# A minibinder against the alpha-adaptin appendage subdomain

A helical lysine, met by a cluster of binder aspartates, stands out in a site built largely from strands. It belongs to the target, a metazoan protein containing the C-terminal subdomain of the clathrin adaptor alpha-adaptin appendage.

Target sequence: MLAQIQQMINAECIDDYTDAPSIVVSFVCNNVSQKITIKLPLTINKFFEPTEMNGESFFARWKNLGNANQQRSQKIFKASIPMDLQAARTKIMGFGMQLLDGIDPNLDNFVCAGIIHMRSQQVGCLLRLEPNKNAQMYRLTVRSSKETVSVELCDLLADQF

Starting binder, 88 residues: MIRLRDLNEEKFKPSENSYEIKATFKILEIDDDGIAKGRVILTDEDGDSVSEDFSLPIVSSSSDILIPVSFESKGVKLSAKTKIKVSN

Structure prediction before any mutation:
């Protein structure tokens, strides 16, 4: 390695999140310029704020959000971590989310609630993660008030949980 | 979410605040054709990172080469000016 420098950059989102924004970095040497484009590591979970709620409130909202195809997304994926509460809680915390206790009547299930903050709106999101220990698979369901949020959050977690 | 509330003070929602990225700029080698090979690494507050390689033709008559760097973006505002020194 010949040289290295580090710089702190502040990034402010100016539009509603649809996918990770990009930066263009320009370098100049001896009147020759080069540009590179880098997608920022700003996945949708970075805009998630966990919320608390009780079981009645959770499932009332869950049912309301399940009425339109545009408001839910579901994926089944293979477990890549131990399928116990502590492992799941640790992983969910790594996404900036929070498991809610005592919400799902099925004690094996994990649930989360929160708000995705966007420039022009706030999108309520509910998640339900159902393990199948025999198959070593999870079924993740995400419901929110905006289809693109449900899809992006579901895809992210299914790919990285 | 009061994420790292203490990042930029409490009660600001993440979508309304700046997001901090550590940009690391490296010059890895200069090849036989006088092309500097480098890498940009962007690391966020959670430790998530991305990187891209770049090439820059250089002409050196000295031991120090200053490479001005500037940023543009879509969907975010950025401000930084970075100097990269080629050591040796």
């Amino acid at each position: 390695m010949l040289a290295q420098i580090q710089q702190m950059i502040n990034a402010e989102c100016i539009d509603d999140y649809t996918d990770a924004p990009s930066i263009v970095v320009s370098f100049v040497c001896n009147n020759v310029s080069q540009k590179i484009t880098i997608k920022l590591p700003l996945t949708i979970n970075k805009f998630f704020e966990p919320t608390e709620m009780n079981g009645e409130s959770f499932f009332a909202r869950w049912k309301n959000l399940g009425n339109a195809n545009q408001q839910r997304s579901q994926k089944i994926f293979k477990a890549s971590i131990p399928m116990d509460l502590q492992a799941a809680r640790t992983k969910i915390m790594g996404f900036g989310m929070q498991l809610l206790d005592g919400i799902d009547p099925n004690l094996d299930n994990f649930v989360c609630a929160g708000i995705i903050h966007m420039r022009s709106q706030q999108v309520g999101c509910l998640l339900r993660l159902e393990p199948n220990k025999n198959a070593q698979m999870y079924r993740l369901t995400v419901r929110s008030s905006k289809e693109t949020v449900s899809v992006e959050l579901c895809d992210l977690l299914a790919d990285q949980f | 979410m009061i994420r790292l509330r203490d990042l930029n003070e409490e009660k600001f929602k993440p979508s309304e605040n700046s997001y901090e990225i550590k940009a690391t700029f490296k010059i890895l080698e200069i090849d036989d054709d006088g092309i500097a090979k480098g890498r940009v690494i962007l690391t966020d507050e959670d430790g998530d990172s991305v990187s891209e390689d770049f090439s820059l033709p250089i002409v050196s008559s000295s031991s120090d080469i200053l490479i001005p760097v500037s940023f543009e973006s879509k969907g975010v505002k950025l401000s930084a000016k970075t100097k990269i020194k080629v050591s040796n």

That lysine, target K46, forms salt bridges with binder D44, D46 and D48. Elsewhere, binder strands pair with target strands and cover the target's hydrophobic I9, I23, F27 and I38. All structures here are computed, so every effect on binding is a prediction rather than a measurement. Each mutant is made from, and compared with, the best design so far, called the incumbent.

## The helical patch and peripheral loops

The E16P+Y19K mutant is assessed first, and its predicted binding is stronger than that of the starting design. Binder E16 has no steady partner, whereas proline rests against target H117. At binder position 19, lysine keeps the backbone pairing with target A11 and the contact with L42, adding contact with F47 and a hydrogen bond to the K46 backbone. A stiffer loop or the new bond could account for the gain. Both mutations are carried forward.

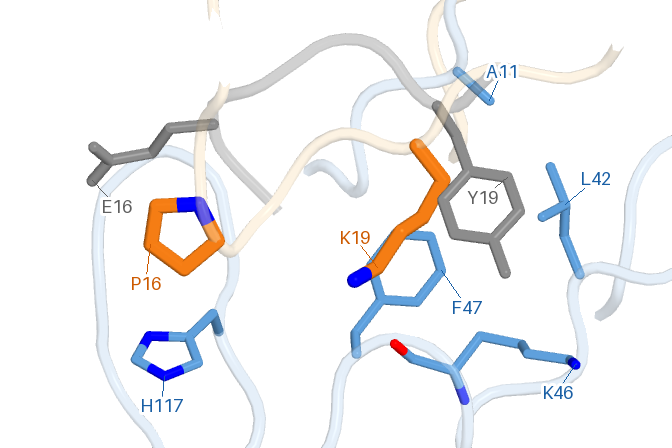
Y19K and E16P beside target A11, L42, K46, F47 and H117, with old side chains gray, new ones orange and target residues blue. Throughout, dashed lines are the polar contacts of just the one model drawn; the text counts only contacts that most of the models share.

When A80Y+K81L is applied, predicted binding persists about unchanged. Both original loop residues only graze target Q7 and M8. Tyrosine settles against Q7 and leucine brushes target I5, but binder I84 loses its own contact with I5, so the added bulk may simply trade one contact for another. The incumbent stays.

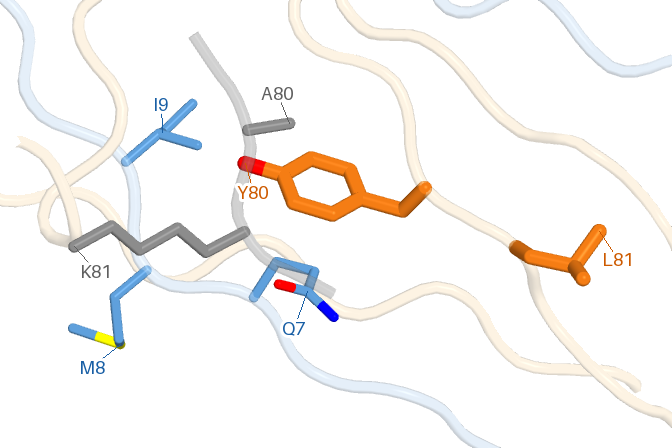
A80Y and K81L near target Q7, M8 and I9, with the old binder laid onto the new pose.

Should I2L+D64W+K83S be adopted, the target is expected to be held about equally tightly. Binder positions 2 and 83 give up faint contacts with target A3 and I5, respectively. Tryptophan in the loop at 64 merely skims target V28 and C29, as aspartate does. These marginal contacts seem to contribute little, and the mutations are not kept.

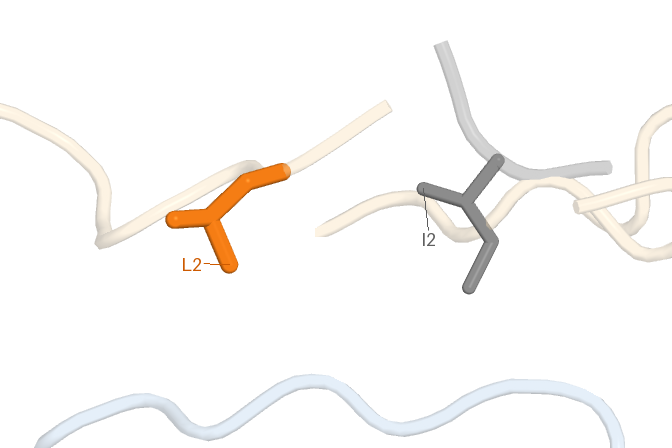
I2L with the old binder laid onto the new pose and no target residue close enough to draw.

## The hydrophobic face around target F27 and I36

S18N+F54M+I58L moves predicted binding essentially nowhere. Asparagine turns a glancing approach in binder strand 1 into a hydrogen bond with target N10 and packing against N10 and E12. Methionine in strand 3 retains phenylalanine's contact with target F27 and reaches Q34 and I36, while leucine meets C29 just as isoleucine does. Losses elsewhere, including binder V50 against target P41, may offset the additions. The incumbent stands.

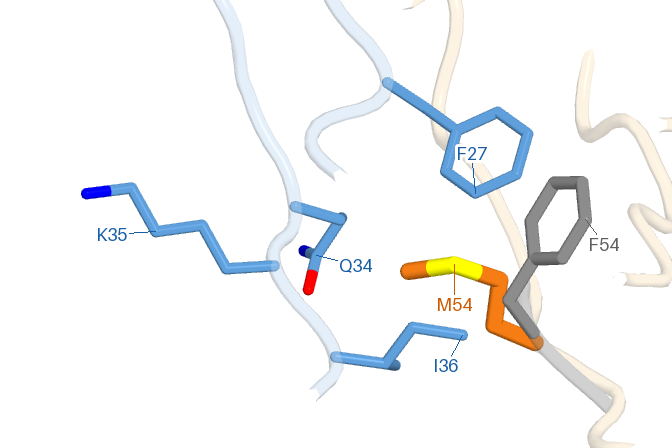
F54M with target F27, Q34, K35 and I36.

A strand 3 mutation, E52M, leaves modelled binding as it is. Glutamate and methionine both lie against target I36 and I38. Methionine might seem the better match for two isoleucines, but the nonpolar stem of glutamate apparently serves as well, and glutamate remains.

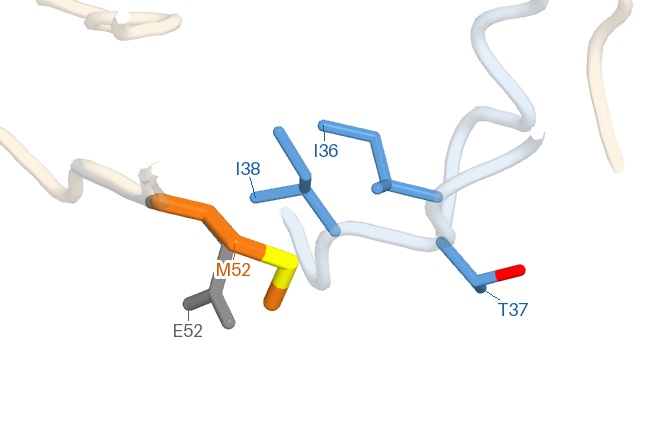
E52M beside target I36, T37 and I38.

## The paired strands and their flanks

For the K26E+P68D+K74S mutant, computed binding is on par with that of the incumbent. Binder position 26 stays against target M1 and exchanges packing on Q4 for a hydrogen bond. In strand 4, aspartate loses proline's packing on target S26 and V28, and its backbone partner moves from S26 to V28. Serine at 74 drops light contacts with the target's Y17–D19 loop. The whole pose shifts, obscuring individual effects, and nothing is retained.

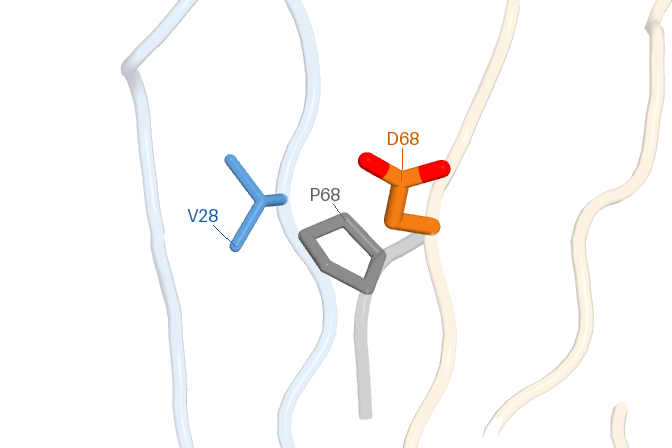
P68D near target V28, with the old binder laid onto the new pose.

With F25Y+T82V applied, binding is expected to remain about the same. Tyrosine in binder strand 1 keeps phenylalanine's contacts with target I5 and V25 and hydrogen-bonds to Q7, but no longer reaches F27. Binder position 82 moves from a faint touch on target Q7 to packing against I5. These exchanges may balance, and the incumbent is unchanged.

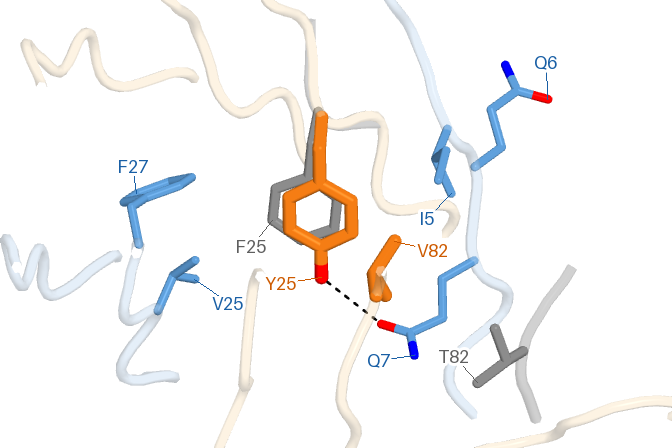
F25Y and T82V with target I5, Q6, Q7, V25 and F27.

Should F25Y+I58N+P68D be adopted, the target is predicted to be held more tightly. Tyrosine again trades target F27 for a hydrogen bond to Q7. Binder loop position 58 swaps packing on target C29 for a backbone hydrogen bond to N30, while binder V59 takes over C29. Aspartate at 68 sheds proline's packing but keeps the pairing with target S26. F25Y and P68D each appear in earlier neutral mutants, which suggests a role for I58N or for the combination without isolating either. All three are carried forward.

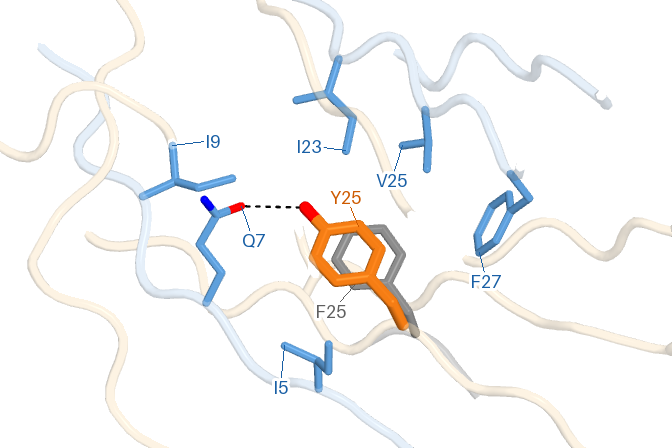
F25Y among target I5, Q7, I9, I23, V25 and F27.

I2Y+L4D pushes predicted binding downward. In the incumbent, binder I2 lies along target A3, Q4 and I5, and the binder's helical L4 covers target I5 and Q7. Neither replacement keeps a steady contact. A bulky ring and a carboxylate plausibly suit the surface around I5 less well than aliphatic side chains, although their effects are not separated. Both are discarded.

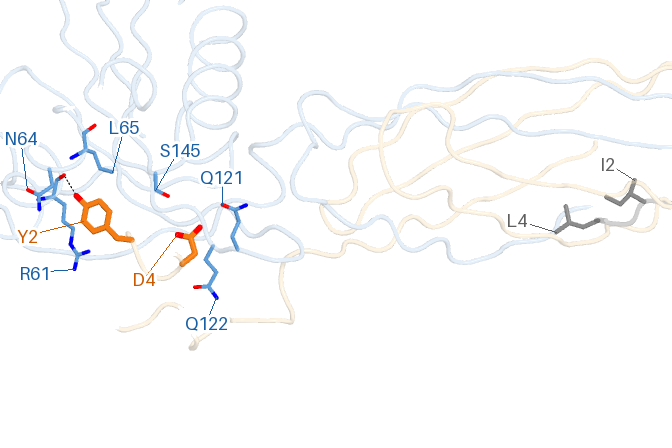
I2Y and L4D with target R61, N64, L65, Q121, Q122 and S145, the old binder laid onto the new pose.

In binder strand 4, E72N leaves computed binding about where it is. Backbone pairing with target S22 survives, while packing against V24 gives way to a further hydrogen bond with S22. The pairing may matter more here than the choice between these polar side chains. Glutamate stays.

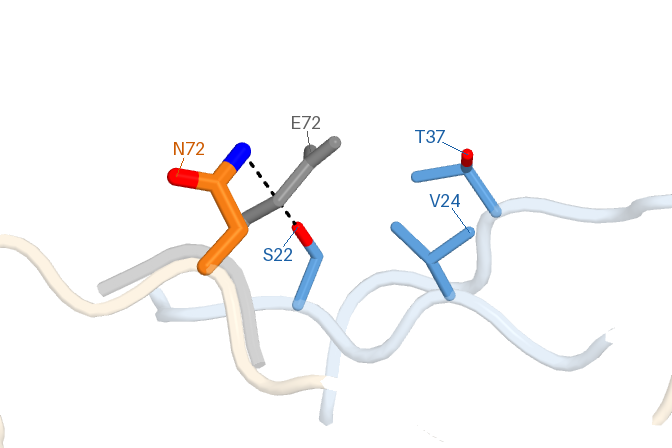
E72N beside target S22, V24 and T37.

For the V69W mutant, predicted binding is weaker than that of the incumbent. Valine in strand 4 only skirts target Q7, V24 and V25, whereas tryptophan hydrogen-bonds to Q7 and presses on V25. However, binder F71 loses target I9, and binder L4 and I21 also lose contacts. The large indole may disturb neighboring packing by more than its own contacts repay, so valine is kept.

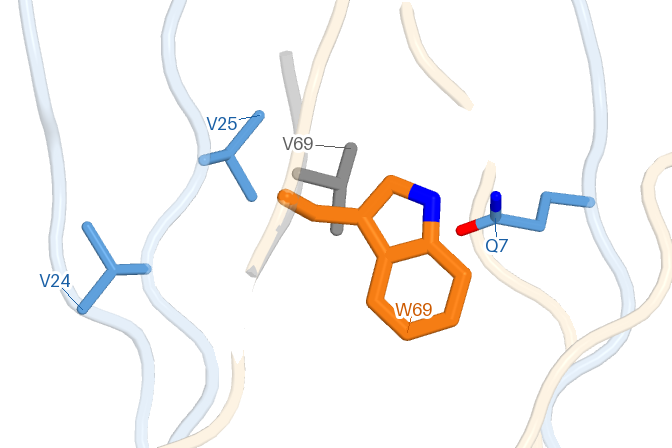
V69W with target Q7, V24 and V25.

When T24N is applied, modelled binding holds about steady. Threonine in binder strand 1 touches target Q4 and Q6 and hydrogen-bonds to Q6. Asparagine still touches Q6 but bonds to Q4. The two flexible glutamines seem to accommodate either small polar partner, and the incumbent remains.

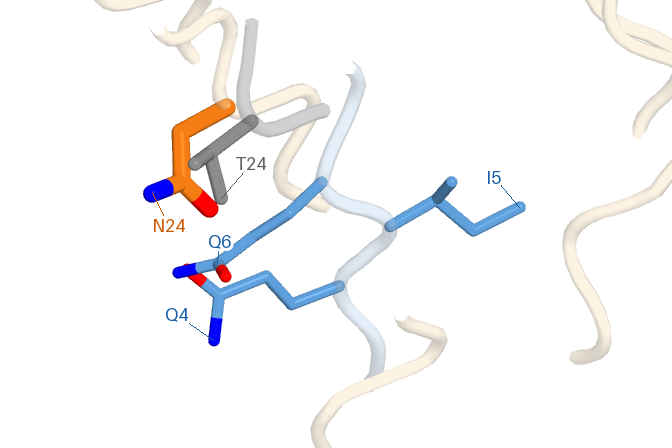
T24N beside target Q4, I5 and Q6.

## The pocket at target I9 and its rim

Should L42F be adopted, the target is expected to be held more tightly. Leucine in binder strand 2 contacts target I23, I38 and L40, and phenylalanine keeps these while extending to I9. Binder A23 also gains target I9, and binder D44 gains target P41, although some contacts elsewhere lapse. As the only mutation, L42F earns the credit, probably because the ring fills this hydrophobic pocket more completely. It is carried forward.

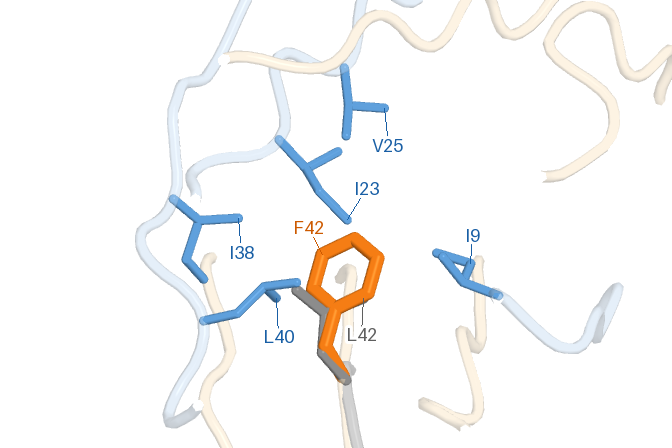
L42F among target I9, I23, V25, I38 and L40.

Taken together, F42I+K74E+S79D drives computed binding downward. Isoleucine keeps target I38 and L40 and adds P41, but loses I9 and I23. Binder position 74 loses its backbone bonds to target T18 and D19, perhaps because D19 repels the glutamate. Position 79 no longer pairs with target N10. Any of these losses could contribute, and the mutant is set aside.

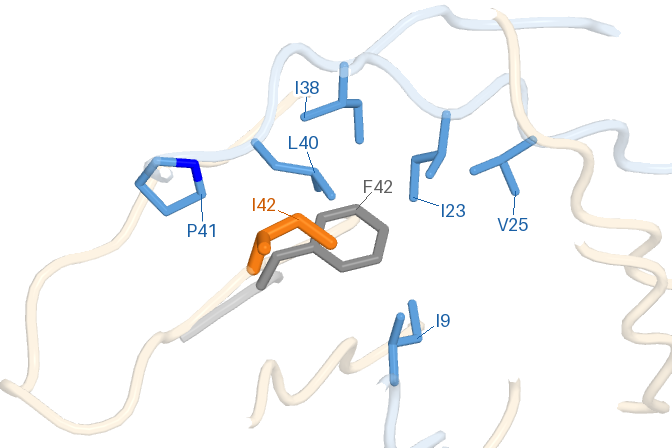
F42I with target I9, I23, V25, I38, L40 and P41.

Spanning strand 2 and two binder loops, F42L+S73V+A80G weakens predicted binding. Returning to leucine removes the ring's contact with target I9, and glycine at 80 removes alanine's contact with the same residue. Valine at 73 loses serine's slight touch on target P21. Poorer coverage of I9 is a plausible cause, consistent with the L42F result, though the loop mutations may share the cost. None is kept.

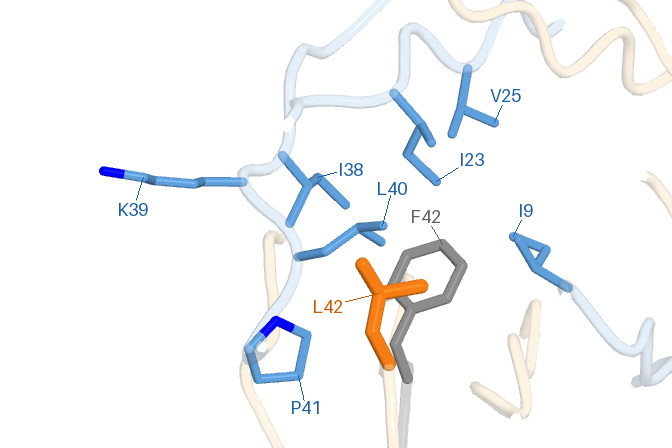
F42L with target I9, I23, V25, I38, K39, L40 and P41.

The D48N+K81S mutant has weaker modelled binding than the incumbent. In binder strand 3, aspartate forms a salt bridge with target K46 and rests on P41, whereas neutral asparagine scarcely reaches K46. Serine at 81 preserves the backbone hydrogen bond to target Q7 and adds bonds to the M8 backbone. The lost charge pair may outweigh those additions, but neither mutation is tested alone. The incumbent stays.

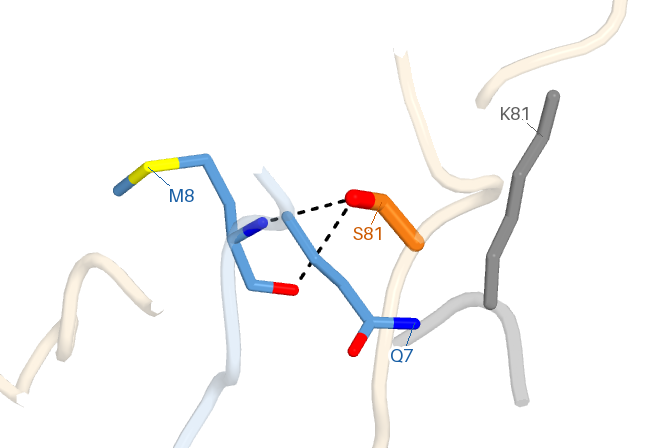
K81S near target Q7 and M8, with the old binder laid onto the new pose.

## The whole interface

The best design overall carries E16P+Y19K+F25Y+L42F+I58N+P68D. Its predicted binding is far better than that of the start, and its interface is modelled with confidence.

Final sequence: MIRLRDLNEEKFKPSPNSKEIKATYKILEIDDDGIAKGRVIFTDEDGDSVSEDFSLPNVSSSSDILIDVSFESKGVKLSAKTKIKVSN

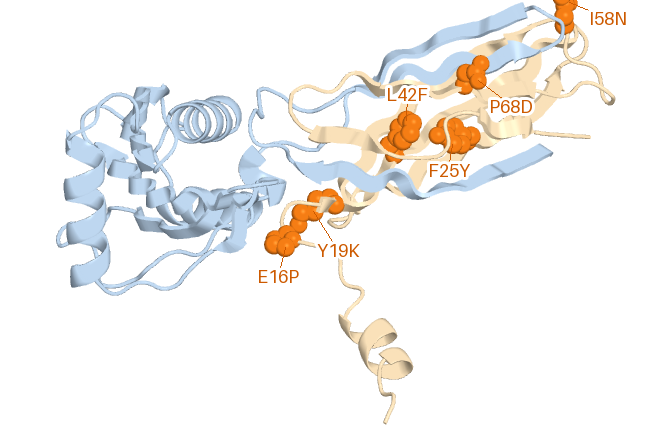
The final complex, with the target pale blue, the binder pale orange and side chains that differ from the start as orange spheres.

The predictions favor a binder that pairs strands 1, 4 and 5 with the target backbone and covers the adjoining hydrophobic face. The clearest side-chain preference is phenylalanine at binder position 42, spanning target I9, I23, I38 and L40. Nonpolar binder residues V40, F54, L56 and I67 cover target F27, while acidic residues at 44, 46 and 48 surround target K46. Binder P16 with K19, and Y25 with N58 and D68, are favored as groups. Binder positions 24, 52 and 72 tolerate the alternatives tried.

The predictions disfavor tryptophan at binder position 69, despite its added contacts. On the less direct evidence of combined mutations, they also favor keeping aliphatic side chains at 2 and 4, alanine at 80 and the charge at 48, and avoiding acidic residues at 74 and 79.